Client: My target is phosphoglycerate dehydrogenase: MKILISDPIAEQGIKILKDAGFEVVEKTGLSPDELAEIIPEYNGIIVRSATKVTRKVIEAAKNLRVIGRAGIGLDNIDLQAAQEKGIKVVNTPTATSISVAELALGMMLSAARRIPQASNSTKAGKWEKKKFKGFELYGKKLGIIGLGRIGTELAKRAQALGMEVLAYDPYVKTSEYAQLVELDTLLKDSDYISLHIPKTEETTHILDKSAFEKMKQDVVIINCARGGVVDEEALYQAITDGKVRIAGIDVYEKEPAKENKLFELEQVIATPHIGAQTKEGQTRAGVQIAEKVKEILKA

The starting minibinder is: MKEYYYFKTDDGWNGPVVFEREDPSKKDPTKEEIDEAIEGAEKYAKFYGEIKAAEEFAKIVRENGISDKEKFKKVK

Co-folded model of the target and the binder:
Amino acid sequence: MKILISDPIAEQGIKILKDAGFEVVEKTGLSPDELAEIIPEYNGIIVRSATKVTRKVIEAAKNLRVIGRAGIGLDNIDLQAAQEKGIKVVNTPTATSISVAELALGMMLSAARRIPQASNSTKAGKWEKKKFKGFELYGKKLGIIGLGRIGTELAKRAQALGMEVLAYDPYVKTSEYAQLVELDTLLKDSDYISLHIPKTEETTHILDKSAFEKMKQDVVIINCARGGVVDEEALYQAITDGKVRIAGIDVYEKEPAKENKLFELEQVIATPHIGAQTKEGQTRAGVQIAEKVKEILKA
Amino acid sequence: MKEYYYFKTDDGWNGPVVFEREDPSKKDPTKEEIDEAIEGAEKYAKFYGEIKAAEEFAKIVRENGISDKEKFKKVK
């Protein structure tokens, strides 16, 4: 059986597939049209985020049994088309959850101490000690929107730092790491709010103008989930009105975010969608997806 | 009465899943209570992209109920 690696994965995952007796072909950078031309030869394909497994690609497939996504997000795969053709889709939802939780925590610490701003000021030759008086996370309330795997890993770490952890989730109603509350209670009571939800019709702009109006003065907002779960125009206004003290943002309504008005604001800490971008997380994702694809093809 | 459990798969511990029990003194939930727990787990899985975990939960609980301490751990 023949497996296409269309986005780079960890060598350890490639070794698992080769040791199982599969012919592994690594071809990266293919457009959907180019991918549709070669996909008929393959029994499995492994992608990350860059390859688009469109309806056209899936309909061109002849022998494809499995589409493996090394990561959690599935928005680059036409799931309906895969279901219609009886092609299994698998992903690695646990592989990078610690990585994303650590970035969110890093953004919370960076916000509390204004680390990027203080670093830039000091490197510019300034000594603005009094300007950068900060806050401790200790004793503060963290509201987590979405208590899946990532939100749970953040809750554990925030508790260890002495924070009180509140959470809202449409499906999870109890946790040993957070007090589950309604969304309005979370908005009213939290000093820090971190989002860890997928983007759906129901979660689009879950933090909108009305949500920001319910929040505490000087709230900190962290979004390492998906662009569009926070209304960026409303966030811009909430920062300029002084409601939101600092925002840490890894994801954007439009990506790549080459131009975004939020970048005009000193109160915005911005990173280029790197929550899952760790050596350890990428290794786990590559190993886990290789094992899952192997299991399906050998069933 | 709502009872919450973690369940174990090859990927480790998952959940918690919830059972709405009419009689919590019984060893296992009824078939209807199991079906409702499975439906809830499927909604969670769809929302978070955890495709395999809900399928494995359904298989385990239908075969074994919740009495297997190696597969289920009650949330306090």

How does it sit?

Consultant: All structures and binding effects here are computer predictions, with no laboratory measurement behind them. On the binder's first helix, F47 nestles among target P170, Y171, I197, P198, T200 and T203, while binder Y48 hydrogen-bonds to target D169 and the backbone of L147 and G148. Just beyond, binder E50 forms a salt bridge with target R149, and binder I51 rests against target L74 and V89.

Client: Trial 1 edits the binder with Y6E, E20V, G40H and E42K. Of the old residues, only Y6 has a steady contact, a hydrogen bond to target E176. What happens?

Consultant: The set is predicted to be harmless but no real help, so the start remains the parent sequence, the base for further edits. E6 loses the bond, while H40 lies against target Y171 and hydrogen-bonds to its backbone. Gains and losses may cancel.

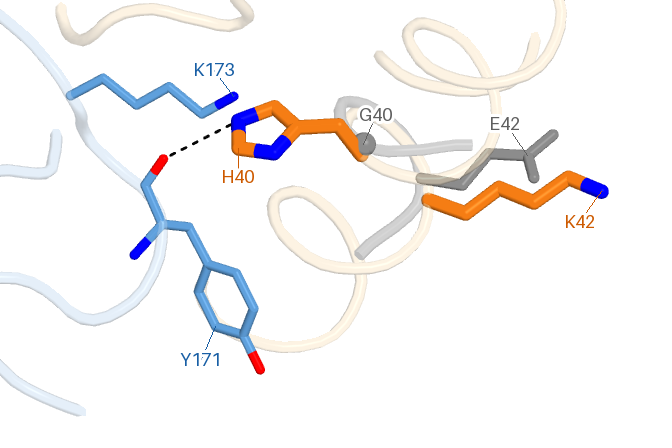
G40H and E42K with target Y171 and K173, showing old side chains in gray, new ones in orange and target residues in blue. Only one of the repeated predictions is pictured each time, with dashes for its possible hydrogen bonds; the text counts only contacts that most of the models share.

Client: Trial 2 makes F47M and Y48N, replacing the rings against target Y171 and D169, respectively.

Consultant: Predicted affinity falls sharply, and no reliable binding arrangement emerges. Methionine lacks a flat packing face, and asparagine is probably too short for tyrosine's hydrogen bonds.

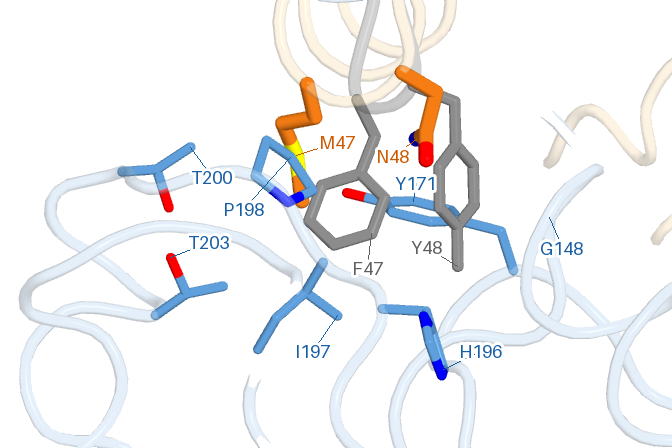
F47M and Y48N with target G148, Y171 and P198.

Client: Trial 3 pairs Y6Q with F47Y. Y6 bonds to target E176, and F47 occupies the target's Y171 and P198 pocket.

Consultant: The pair outperforms in silico and becomes the parent sequence. Q6 has no lasting contact, Y47 stays in the pocket, and binder D11 gains a backbone hydrogen bond with target R149. Tyrosine may suit a pocket mixing nonpolar rings with threonines, though neither edit is isolated.

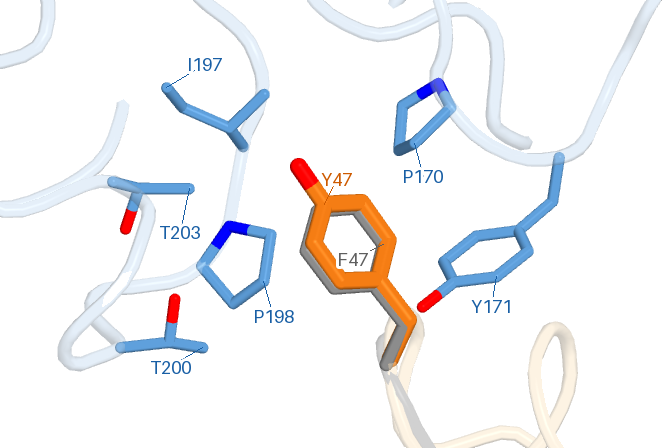
F47Y with target P170, Y171, P198 and T203.

Client: Trial 4 makes E20K, R21K, Y47M and I51E. E20 and R21 lack steady contacts, Y47 fills the pocket, and I51 touches target L74 and V89 through N91.

Consultant: It underperforms badly in silico, with no dependable placement. Losing the ring or putting a charge against a greasy patch could each be responsible.

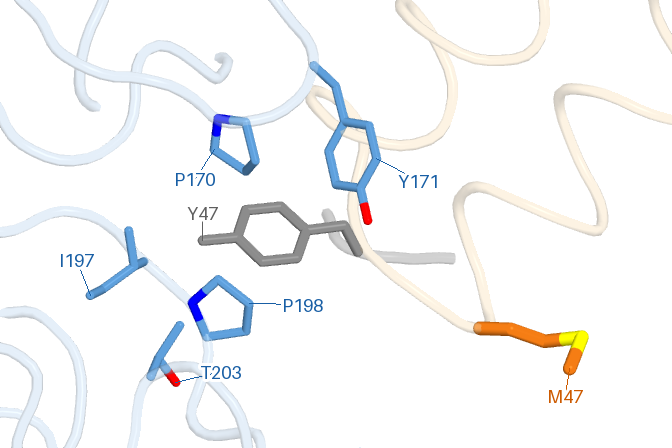
Y47M overlaid on the earlier design's pose, with target Y171 and P198.

Client: Trial 5 combines Y4L, N14D, K43H and Y47F. Y4 touches target K173 and T174, N14 hydrogen-bonds to target R149, and K43 and Y47 both meet target Y171.

Consultant: Predicted affinity falls. D14 forms a salt bridge with target R149 and F47 fills the pocket, but L4 loses target K173, and binder W13 loses a backbone hydrogen bond with target R149. The new charge pairing apparently cannot offset the other changes.

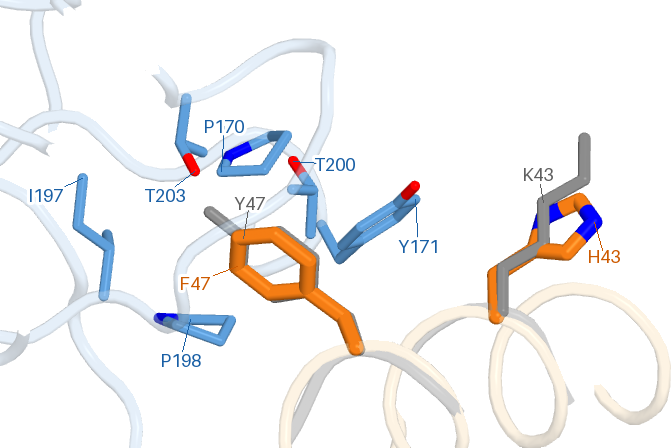
Y47F and K43H with target P170, Y171 and P198.

Client: What about trial 6, Y44H and K76R? Y44 leans on target Y171 and V172, and K76 on target T174.

Consultant: That is predicted to be harmful. R76 keeps its partner, but H44 reaches only target Y171. A smaller, more polar ring may cover this patch less well.

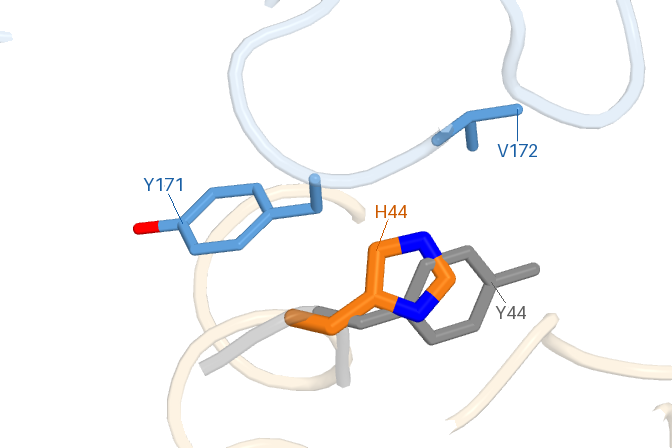
Y44H with target Y171 and V172.

Client: Trial 7 makes N14Q and I51W, at the bond to target R149 and the patch around target L74 and V89.

Consultant: The variant underperforms in silico. Q14 keeps the bond, but W51 only grazes the patch, suggesting that tryptophan is too bulky to settle there.

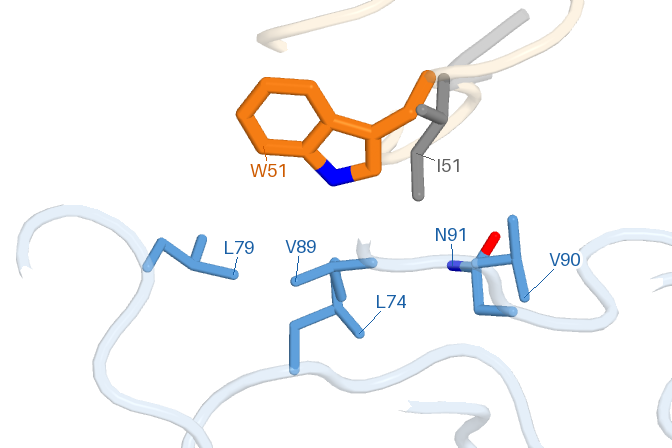
I51W with target L74, V89 and N91.

Client: Trial 8 is Y4H with K43I. Y4 lies against target K173 and T174, and K43 against target Y171.

Consultant: Predicted affinity falls steeply. I43 retains its contact, but H4 merely brushes target T174, and binder D11 loses its backbone bond with target R149. Thinner packing at position 4 may contribute.

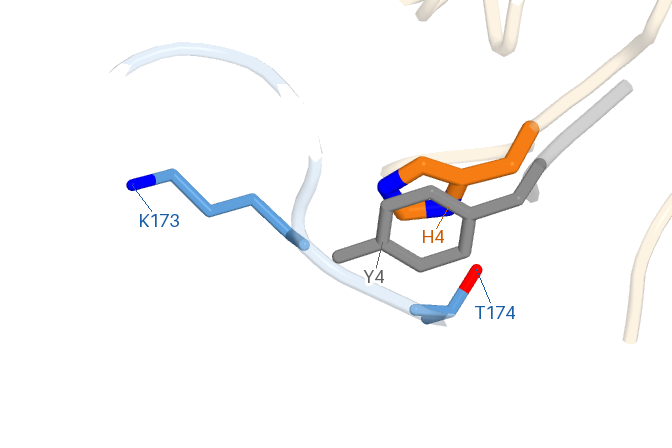
Y4H with target K173 and T174.

Client: Trial 9 makes G15M, K27L, D28N and E42K, all at positions without steady target contacts.

Consultant: Predicted affinity rises, and all four enter the parent sequence. None engages the target directly. However, binder W13 now packs against target G148 and R149, and binder D11 trades its backbone bond with that arginine for a salt bridge. The benefit may be indirect, through how the binder's strands sit.

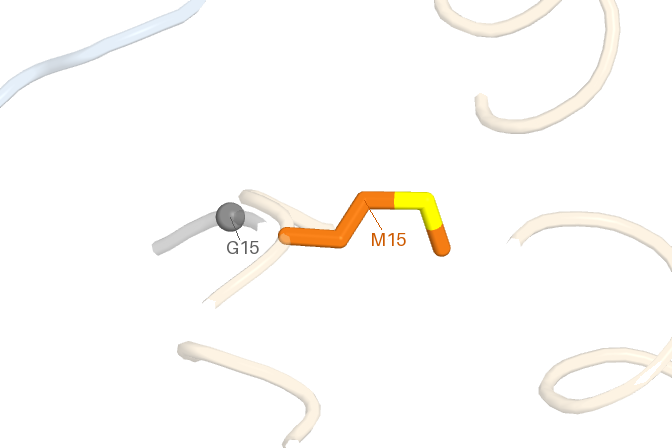
G15M, with no target residue close enough to draw.

Client: Trial 10 tries Q6Y, A45G, K46A and Y47M. Q6 grazes target T174, A45 has no steady partner, K46 grazes target L79, and Y47 fills the pocket.

Consultant: This is predicted to be very harmful, leaving the binder's position uncertain. Ring loss is a plausible cause, and glycine may also loosen the helix.

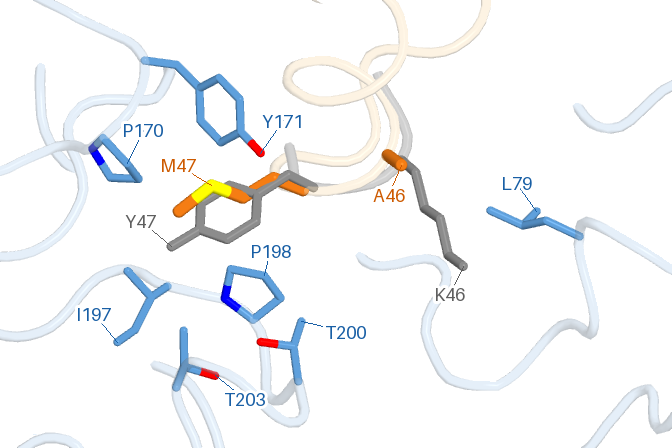
Y47M and K46A with target L79, Y171 and P198.

Client: Trial 11 makes W13Y, Y47M, K73R and V75I. W13 touches target G148, R149 and T152, Y47 is in the pocket, K73 has no regular contact, and V75 skims target T174.

Consultant: It underperforms by a wide margin in silico, without a trustworthy complex. Y47M is again a suspect, although shrinking W13 could also cost packing.

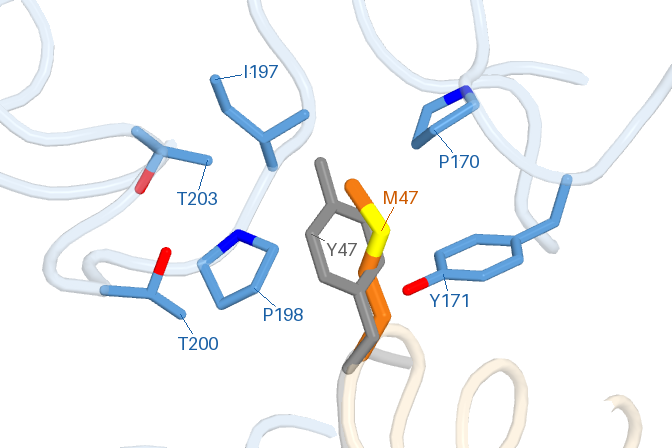
Y47M with target P170, Y171 and P198.

Client: Trial 12 pairs P16T with E50L. P16 rests on target Y171 and V172, and E50 forms a salt bridge with target R149.

Consultant: There is a large fall in predicted affinity, and no clear docking. Leucine cannot pair with arginine's charge, and threonine may not reproduce proline's fit.

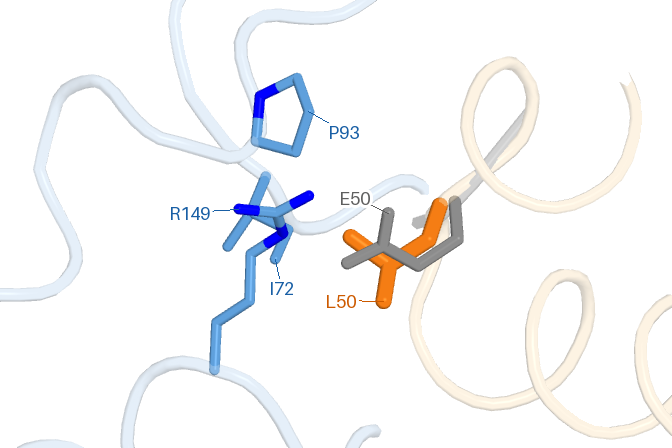
E50L with target I72, P93 and R149.

Client: Trial 13 makes K46L and K69P. K46 brushes target L79, while K69 sits in a loop without steady target contact.

Consultant: The pair is predicted to be helpful and joins the parent sequence. Neither new residue holds on to the target, so contacts do not explain the gain. Proline might stiffen the loop.

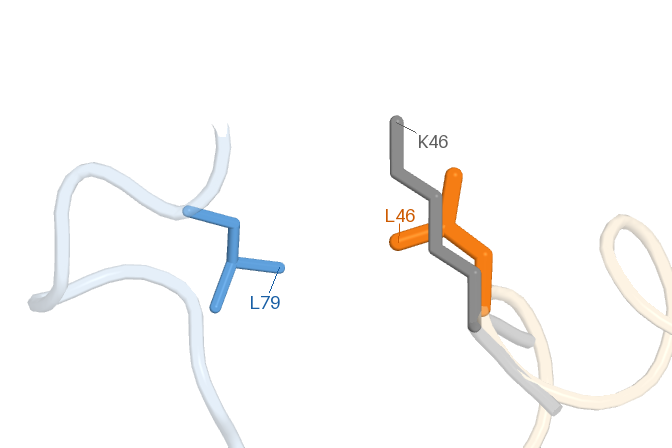
K46L with target L79.

Client: Trial 14 is D11Q and Y44V. D11 pairs with target R149, and Y44 lies on target Y171.

Consultant: Predicted affinity falls a long way, and the binder cannot be placed reliably. Glutamine removes a charge and valine is small and poorly suited to helices, so either could matter.

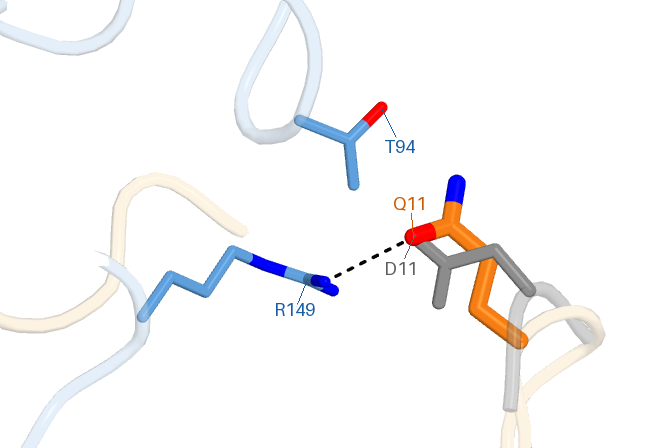
D11Q with target T94 and R149.

Client: Trial 15 makes D11E and Y47F, at that same salt bridge and in the pocket.

Consultant: It underperforms severely in silico. E11 keeps the bridge and F47 touches the same target residues, so the contacts leave this unexplained. Even conservative edits can be costly in these predictions.

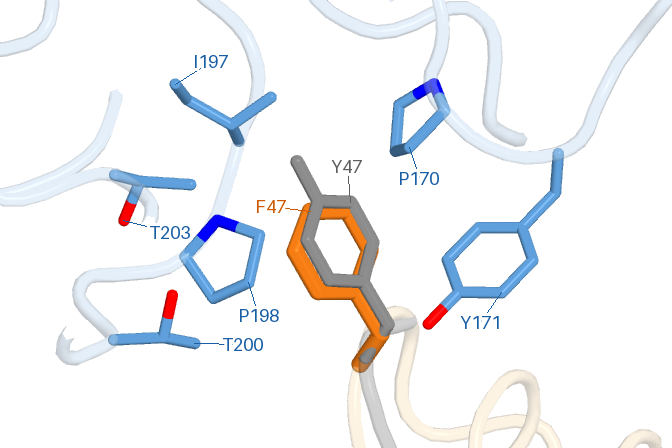
Y47F with target Y171, P198, T200 and T203.

Client: Trial 16 combines Y4E, Y47M, E50Y and I66K. Y4 touches target K173, Y47 fills the pocket, E50 pairs with target R149, and I66 has no stable target contact.

Consultant: The combination is predicted to be strongly harmful, and yields no convincing arrangement. Removing two contacting rings and a salt bridge probably strips away too much.

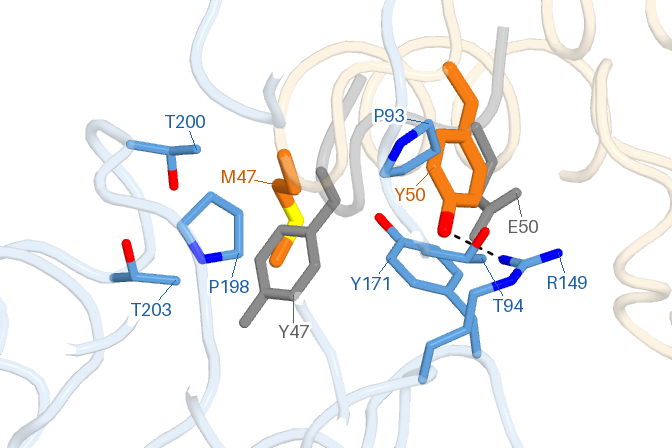
Y47M and E50Y with target R149, Y171 and P198.

Client: Trial 17 makes Y47T and V75L, changing the pocket ring and a glancing contact with target T174.

Consultant: Predicted affinity falls heavily, with the binding mode unresolved. Threonine retains a hydroxyl but probably cannot fill the space a ring does.

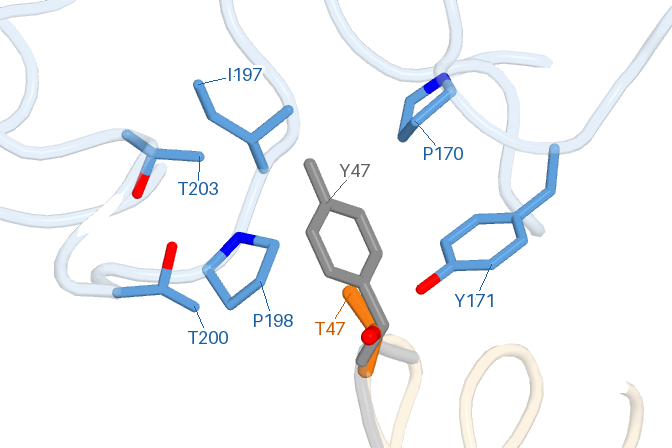
Y47T overlaid on the earlier design's pose, with target Y171 and P198.

Client: Which design is best overall?

Consultant: The parent sequence from trial 13, which far outperforms the start in silico. It carries Y6Q, G15M, K27L, D28N, E42K, K46L, F47Y and K69P: MKEYYQFKTDDGWNMPVVFEREDPSKLNPTKEEIDEAIEGAKKYALYYGEIKAAEEFAKIVRENGISDPEKFKKVK

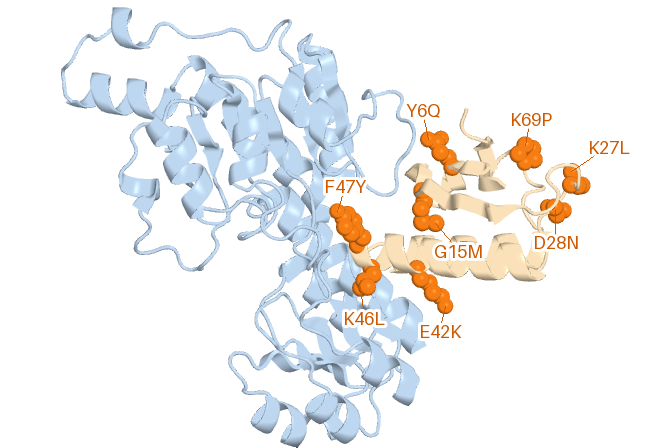
The final complex, with the target pale blue, the binder pale orange and side chains that differ from the start as orange spheres.

Client: So what does this target want from a binder?

Consultant: The predictions favor an aromatic ring at binder position 47, probably tyrosine, in the pocket around target Y171 and P198. Beside it, they favor Y48 bonding to target D169 and the L147 backbone. Target R149 is best met by the binder's acidic D11 and E50, with W13 packed alongside. Binder Y4, P16 and Y44 supply rings against the target's Y171 to K173 stretch, and the compact, nonpolar I51 covers target L74 and V89.

Every trial changes several residues, so these preferences are inferences. Still, the predictions argue against methionine or threonine at binder position 47, charge or bulk at 51, smaller side chains at 4 and 44, and losing either acid. They favor preserving that interface while exploring positions with little direct target contact.